Reading a Nanobody Interface on an Algoriphagus DUF6933 Protein

The target was a DUF6933 domain-containing protein from Algoriphagus, and its site posed a mixed chemical problem. Its helices presented aromatic residues, Y126, Y130, Y131 and F134, with the acids D123, D125, E135 and D147 set among them and the positively charged R119 near one edge. A binder there had to offer greasy surface to the rings without ignoring the charges. Everything reported here, structures and outcomes alike, was computed by models; nothing was measured at the bench.

The target sequence was: MTLSLYSSKKLLPHLGKKFVSENPEVDPNSVHPIYCWYADVYFLNRAKYLIICNEVSRFSLCLGPYKVDPKANFMNHFKKVLEEKLKEILPDYMDYFKSINGYGRLTQTHRGAMANLSRLKIDLDYSKSYYLAFENRQLDLPLDFEDQAETFTTRNGEKGYFRPAENFVRRWNDFKSEQMG

The binder was a nanobody, numbered sequentially along the chain shown. The starting sequence was: QVQLVESGGGSVQAGGSLRLSCAASGRTSSLVAMAWFRQAPGKERENVAVILLGLRKPYYAESVKGRFTISRDNAKNTVYLQMNSLKPEDTAVYYCAAFDPSSRSGVEAEDVAYWGQGTQVTVSS

Predicted starting complex, target first:
């Protein structure tokens, strides 16, 4: 599997030419959506943070702080952070990474994933204001990120709520079952 | 358009409790946060409690911490303010407020997108 990343228009200049040259464009039909991730930039206290959302689960990560643009080998750093986070929620997380044999770049946006990141940026802005106004402290990324990213979501036309990490585990188990066939 | 309807106000002696409700209707899916403001006679409205609707994460003004609890009922688009250990200085008109993505911060009265009409709370000595 190719671990695949889409960069938003706002983020792409900060990843720079090396992101493009190091990560070949992938055909989205050749990669299972659980290996597809969508990234945007969030600015806080003169630093950049990358917020990265899984296509099928809405499970999200925060990378940074970056006072300057991310260095070369960004996908290695992303993979390392992802491994740390998946270790917390998947007993068999090593199987996710064992299947990765390369990195790829997605060039087509995903409406649902990017909408989730846009909503998360709004929630982060509000939390920043509330921490300052009511708790006399600053929002501290990436440490505070999990509290912000694991929101209940009501889908239009659906009855029920889910947490993104739980949804990632469910979709991973579905993918494993398909592979055993 | 969003409409907010408060209920649960009234009179109580110091040390008593009241529970306010705010039912939201209309295009409520765009809302980011809901809050309770209060306005005592001759004073400006102040934000006393706020809740992020996605996270259900509450925040409180120092004057009400430990006494007031804001909460949300997911099924009914209703936000509550449980007010315990009430003091005469809690006497005010209490307003439900809602914030949407056009709001800057979700803290100040000037950033409120939608107001309720208010409910009177009176705490006697």
């Amino acid at each position: 599997m190719t671990l695949s990343l889409y960069s938003s228009k706002k983020l792409l200049p900060h990843l720079g030419k090396k992101f493009v040259s190091e990560n070949p464009e992938v055909d989205p039909n050749s990669v299972h959506p659980i290996y597809c991730w969508y990234a945007d930039v969030y600015f806080l206290n003169r630093a950049k943070y990358l917020i990265i959302c899984n296509e099928v689960s809405r499970f999200s990560l925060c990378l940074g702080p970056y006072k300057v643009d991310p260095k070369a080998n960004f996908m290695n750093h992303f993979k390392k952070v992802l491994e740390e986070k998946l270790k917390e929620i998947l007993p068999d997380y090593m199987d996710y990474f064992k299947s990765i044999n390369g990195y790829g770049r997605l060039t087509q946006t995903h409406r649902g994933a990017m909408a989730n990141l846009s909503r998360l940026k709004i929630d982060l802005d509000y939390s920043k204001s509330y921490y300052l106004a009511f708790e006399n402290r600053q929002l501290d990324l990436p440490l505070d990120f999990e509290d912000q990213a694991e929101t209940f979501t009501t889908r239009n036309g659906e009855k029920g709520y889910f947490r993104p990490a739980e949804n990632f585990v469910r979709r991973w188990n579905d993918f494993k079952s398909e592979q055993m066939g | 358009q969003v409409q907010l309807v408060e209920s649960g106000g009234g009179s109580v002696q110091a040390g008593g409790s009241l529970r306010l409700s705010c039912a939201a209707s209309g295009r409520t899916s765009s809302l980011v946060a809901m809050a309770w403001f209060r306005q005592a006679p001759g004073k400006e409205r102040e934000n006393v409690a706020v809740i992020l609707l996605g996270l259900r994460k509450p925040y409180y003004a120092e004057s009400v911490k430990g006494r007031f609890t804001i909460s949300r009922d997911n099924a009914k688009n209703t936000v509550y303010l449980q007010m315990n250990s009430l003091k005469p200085e809690d006497t005010a008109v209490y307003y439900c407020a809602a914030f949407d993505p056009s709001s800057r911060s979700g803290v100040e009265a000037e950033d409120v997108a939608y107001w309720g009409q208010g409910t009177q709370v009176t705490v006697s000595s």

In the starting model, binder residues V32, V50, L52, Y59, F99 and V107 packed against the helices. Binder K57 formed a salt bridge with target D147 and a hydrogen bond to Y131. The backbones of binder L31, D100 and G106 hydrogen-bonded to target R119, Y126 and Y130. Each candidate below was built on the current lead, which changed only when a candidate was predicted to be better.

1. Binding was evaluated for V50W, in CDR2, which was predicted to hurt binding badly, so the starting design remained the current lead. V50 had packed on target Y130 and F134. With tryptophan, the model no longer settled on a reliable placement. A likely reason is size: the indole is much larger than the valine it replaced.

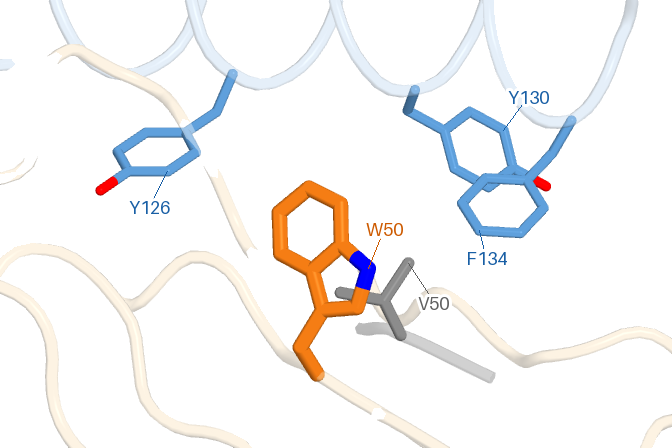
Close-up of V50W, with the old side chain gray, the new one orange and target residues Y126, Y130 and F134 blue. These views use one predicted model apiece and draw its polar contacts as dashes; the text goes by what most predictions agree on, which may be fewer bonds.

2. The next candidate joined Y59Q in CDR2 with F99L in CDR3; scored together, their predicted verdict was strongly detrimental, and the lead stood. Y59 had packed on target Y130, Y131, F134 and E135, and F99 on Y126. The variant's pose was too uncertain to read contacts from. Both substitutions removed an aromatic ring from a ring-rich site, which may be why, though the pair cannot say which mattered more.

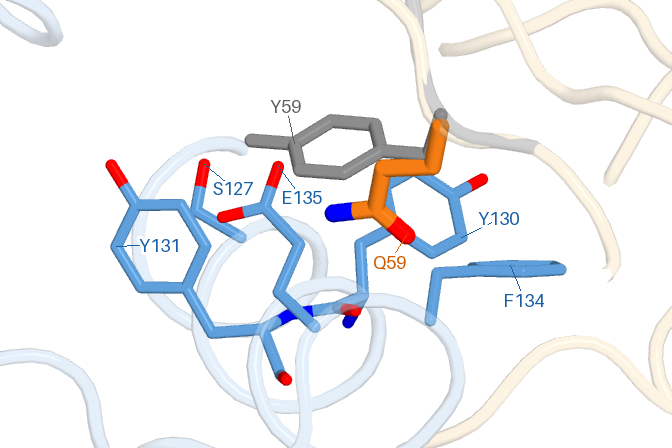
Close-up of Y59Q, laid onto the earlier design's pose, with target residues S127, Y130, Y131, F134 and E135.

3. In the S29T variant, changed in CDR1, the bond with the target was predicted to be about as strong as in the current lead, which was kept. S29 had sat at the margin, only just near target R119, and T29 made no lasting contact. Elsewhere, binder L52 gained packing on target S127. Threonine is a close relative of serine, so a small effect at the margin is unsurprising.

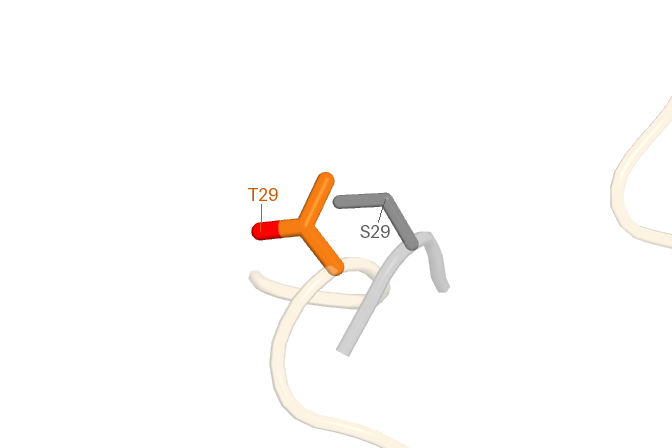
Close-up of S29T; no target residue lies close enough to be drawn.

4. Applied to the same position, S29P was predicted to be highly detrimental to binding the target, and the lead did not change. The serine had offered little direct contact to lose, yet the proline variant had no dependable modelled pose. Proline restricts the backbone, so the likelier problem is the shape of the loop rather than a missing side-chain contact.

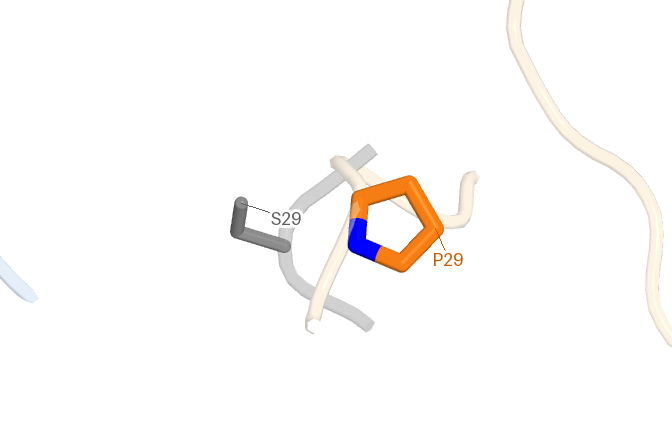
Close-up of S29P, laid onto the earlier design's pose; no target residue lies close enough to be drawn.

5. Binding was evaluated for R56G with K57S, neighbors in CDR2, and the pair was predicted to hurt binding severely; neither was carried forward. R56 had packed on target F152, while K57 had paired with D147 and hydrogen-bonded to Y131. The new complex could not be placed with confidence. Two positive charges vanished beside an acidic patch, a plausible cause, but the two losses were not separated.

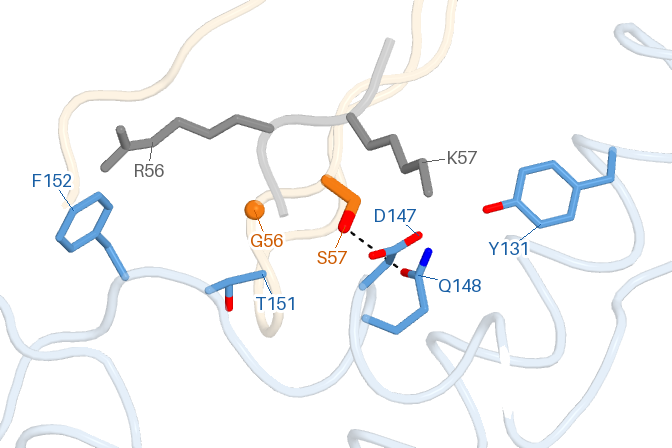
Close-up of K57S and R56G, with target residues Y131, D147, Q148, T151 and F152.

6. The L31I and S105R candidate, one substitution in CDR1 and one in CDR3, was scored, and the predicted verdict was strongly detrimental; the lead was retained. R105 did form a salt bridge with target D125 and packed on Y126, and the backbone of neighboring R104 hydrogen-bonded to Y126. Against that, the backbone bonds from L31, D100 and G106 disappeared, as did K65's bond to the backbone of F134. One new charge pair probably did not repay those losses. Which substitution caused them is unknown.

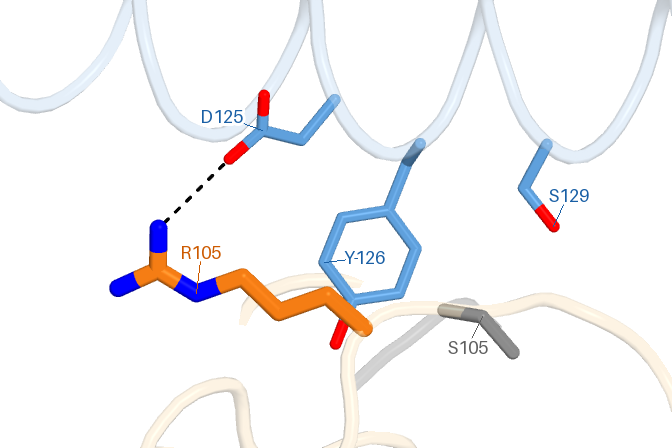
Close-up of S105R, with target residues D125, Y126 and S129.

7. In the L31E and V32R variant, both in CDR1, the bond with the target was predicted to be far weaker than in the current lead, which stayed in place. L31's backbone had bonded to target R119, and V32 had packed on I122 and Y126. No trustworthy pose replaced that arrangement. Charged side chains in place of greasy ones near I122 may have been poorly matched, although the two changes were not tested apart.

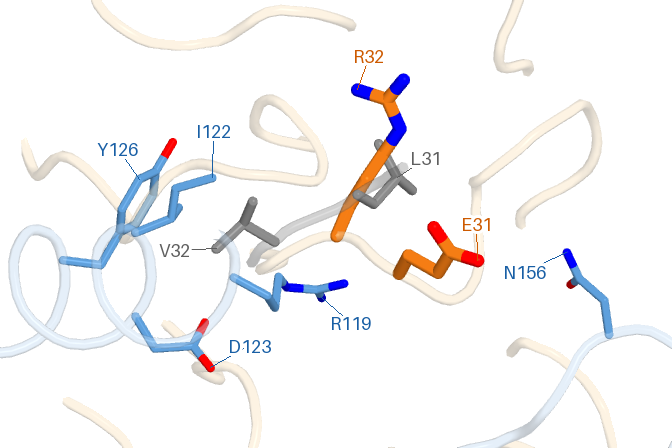
Close-up of V32R and L31E, laid onto the earlier design's pose, with target residues R119, I122, D123, Y126 and N156.

8. Applied together, A33M in CDR1 and S105A in CDR3 were predicted to be beneficial for binding the target, and both were carried into a new current lead. M33 ended up only grazing target Y126. A105 packed on D125 and Y126, and its backbone hydrogen-bonded to Y126 and S129. The whole pose shifted: S29's backbone now bonded to R119 and K57 packed on Y130 and Y131, while V32 lost I122, N47 lost F134 and V50 lost Y130. The gains around position 105 may have helped, but the shift prevents a clean assignment.

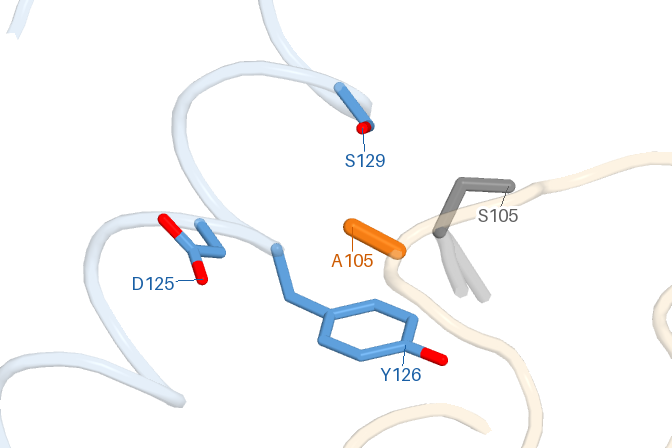
Close-up of S105A, with target residues D125, Y126 and S129.

9. Binding was evaluated for G54R, in CDR2, which was predicted to help, and R54 joined the current lead. Glycine had only brushed target T151. Arginine formed a salt bridge with D123, hydrogen-bonded to T151 and packed on it. It also sat near R119, a like charge that should cost something. Since this substitution was made alone, the gain belongs to it, and the new pairing with D123 is the simplest explanation.

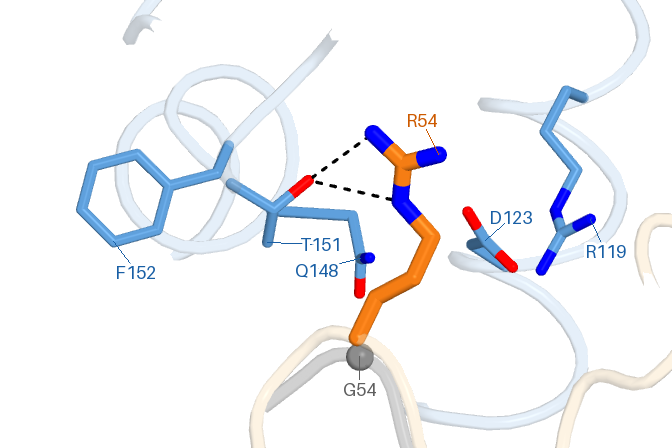
Close-up of G54R, with target residues R119, D123, Q148, T151 and F152.

10. Next came V50E with R54L, both in CDR2; the pair was scored, with a predicted verdict of strongly detrimental, and the lead kept V50 and R54. V50 had been packing on target F134, and R54 had been holding D123 and T151. The variant gave no pose worth interpreting. The swap lost a positive charge facing an acid and put a negative one beside a greasy ring, a poor trade on either count, but the shares remain unknown.

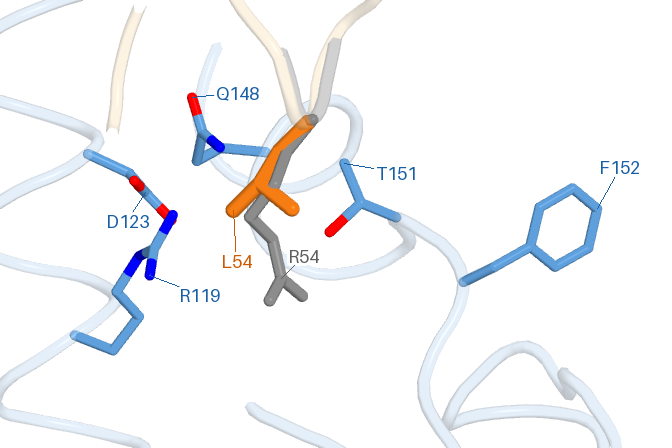
Close-up of R54L, laid onto the earlier design's pose, with target residues R119, D123, Q148, T151 and F152.

11. In the L52H and V107I variant, spanning CDR2 and CDR3, the bond with the target was predicted to be much weaker than in the current lead, and neither substitution was kept. L52 had packed on target Y126 and Y130, V107 on S129 and F134. The model could not place the altered binder securely. Histidine is more polar than leucine and may suit the tyrosines less well; whether the modest V107I change also did harm is unresolved.

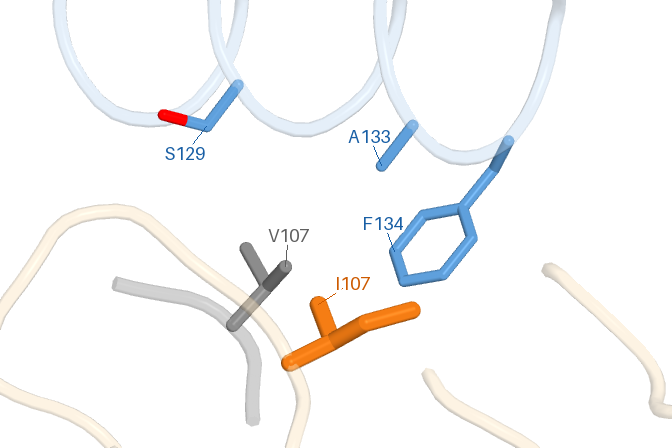
Close-up of V107I, laid onto the earlier design's pose, with target residues S129, A133 and F134.

12. Applied to this binder, K57T in CDR2 with G106S in CDR3 was predicted to be highly detrimental, so the lead was unchanged. In the lead, K57 packed on target Y130 and Y131 and formed a salt bridge with E135; G106 was only marginally near Y126. The variant's placement was unreliable. Threonine cannot carry lysine's charge, which offers a reason, though G106S was not ruled out as a contributor.

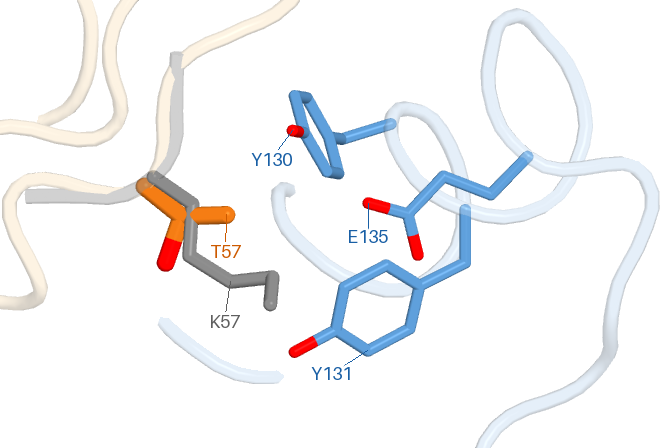
Close-up of K57T, with target residues Y130, Y131 and E135.

13. Binding was evaluated for V32Y in CDR1 with Y59F in CDR2, and the pair was predicted to hurt binding greatly; the lead held. This was a puzzling one. Y32 touched more of the target than V32 had, reaching I122 and D123 as well as Y126. F59 kept its packing on Y130 and F134 and added a backbone bond to Y130. R54 also packed on R119, while A105 lost its packing on Y126. These contacts do not account for so large a predicted drop.

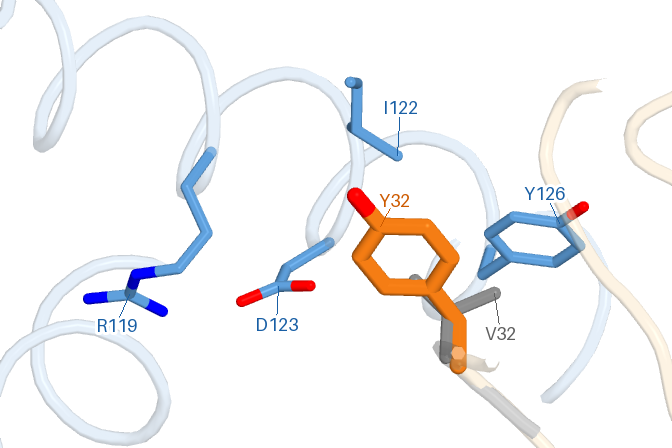
Close-up of V32Y, with target residues R119, I122, D123 and Y126.

14. The candidate with P58T in CDR2 and A105P in CDR3 was scored, and the predicted verdict was beneficial; both substitutions entered the new current lead. T58 kept the backbone bond to target Y130 that P58 had made. P105 still packed on D125 and Y126 but gave up the backbone bonds to Y126 and S129. V107 gained packing on A133, and M33 lost Y126. On contacts alone the improvement is not explained, and the two substitutions cannot be ranked.

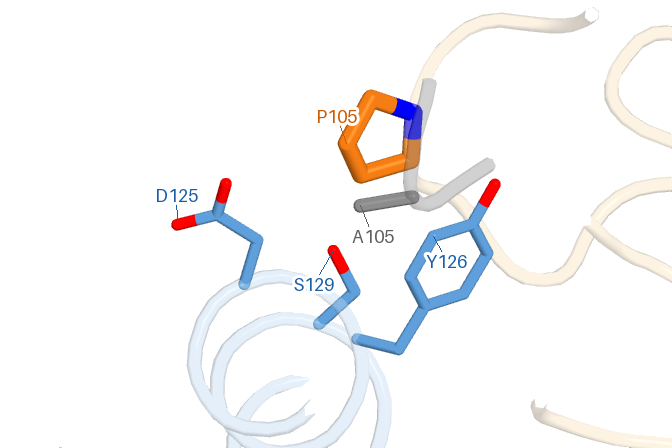
Close-up of A105P, with target residues D125, Y126 and S129.

15. In the L52Q and D100A variant, from CDR2 and CDR3, the bond with the target was predicted to be far weaker than in the current lead, and the lead was kept. Q52 hydrogen-bonded to target S127 but lost L52's packing on S127 and Y130. A100 preserved the backbone bond to Y126. S29's backbone bond to R119 was lost too. Replacing a greasy side chain with a polar one beside Y130 probably hurt, though D100A may have contributed.

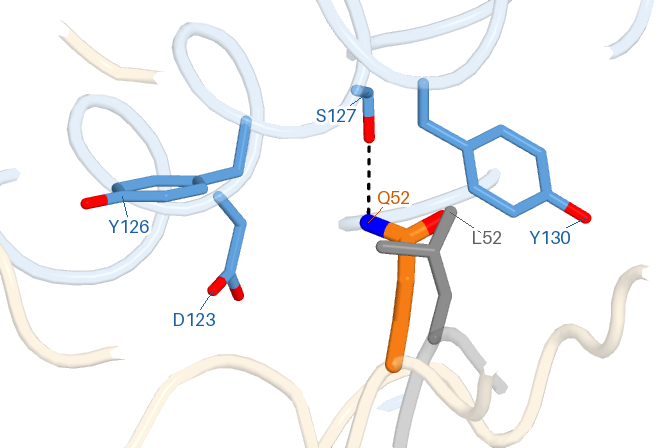
Close-up of L52Q, with target residues D123, Y126, S127 and Y130.

16. Applied to the current lead, V32L in CDR1 with R54L in CDR2 was predicted to be strongly detrimental to binding the target, and neither was adopted. V32 had packed on target Y126. R54 had paired with D123, bonded to T151 and packed on T151 and F152. No firm pose emerged from the variant. Leucine could not replace arginine's charge opposite D123, the likeliest reason, but V32L was changed at the same time.

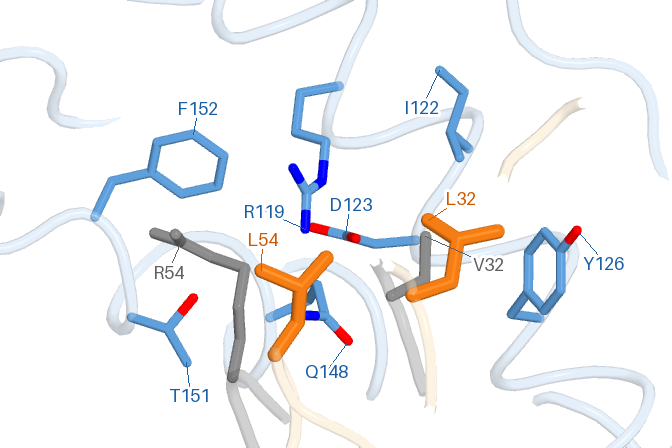
Close-up of R54L and V32L, laid onto the earlier design's pose, with target residues R119, I122, D123, Y126, Q148, T151 and F152.

The best design overall was therefore the lead from candidate 14, carrying A33M, G54R, P58T and S105P relative to the start. It was predicted to bind far better than the starting design, with a confident modelled interface. Its sequence was: QVQLVESGGGSVQAGGSLRLSCAASGRTSSLVMMAWFRQAPGKERENVAVILLRLRKTYYAESVKGRFTISRDNAKNTVYLQMNSLKPEDTAVYYCAAFDPSSRPGVEAEDVAYWGQGTQVTVSS

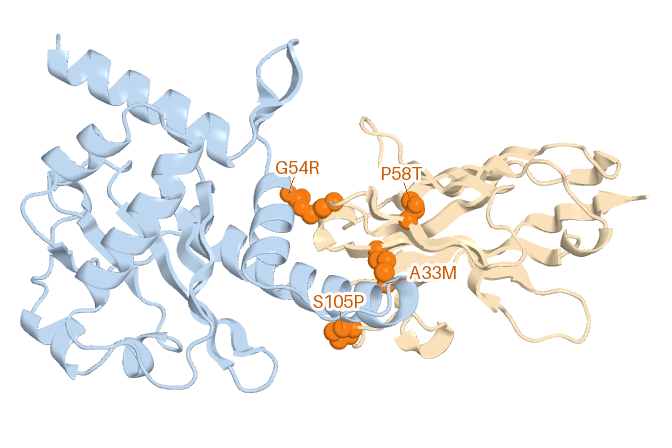
The whole final complex, with the target pale blue, the binder pale orange and the side chains that differ from the start shown as orange spheres.

What, then, did this target want from a binder? The predictions favored a greasy center with positive charge around it. Binder V50, L52, Y59, F99 and V107 packed along target Y126, Y130 and F134. At position 50 a compact greasy residue was favored: tryptophan failed alone, and glutamate failed in a pair. Leucine looked preferable to histidine or glutamine at 52, and the aromatic rings at 59 and 99 looked worth keeping, but all of that evidence came from paired substitutions. So did the evidence for valine at 32, where arginine, tyrosine and leucine each appeared in a losing pair.

For charge, the clearest lesson was arginine at 54, which helped on its own by facing D123; both pairs that removed it fared far worse. Lysine at 57 had acidic partners throughout, and both pairs that removed it failed. At 105, small or compact residues appeared in the improved pairs and arginine in a losing one, so a salt bridge there was no guarantee of gain. Finally, the CDR1 backbone near R119 deserved care: threonine was tolerated at 29, whereas proline was predicted to be very costly. The predictions advise against bulk at 50, proline at 29, and, more tentatively, polar swaps in the greasy center or the loss of positive charge at 54 and 57.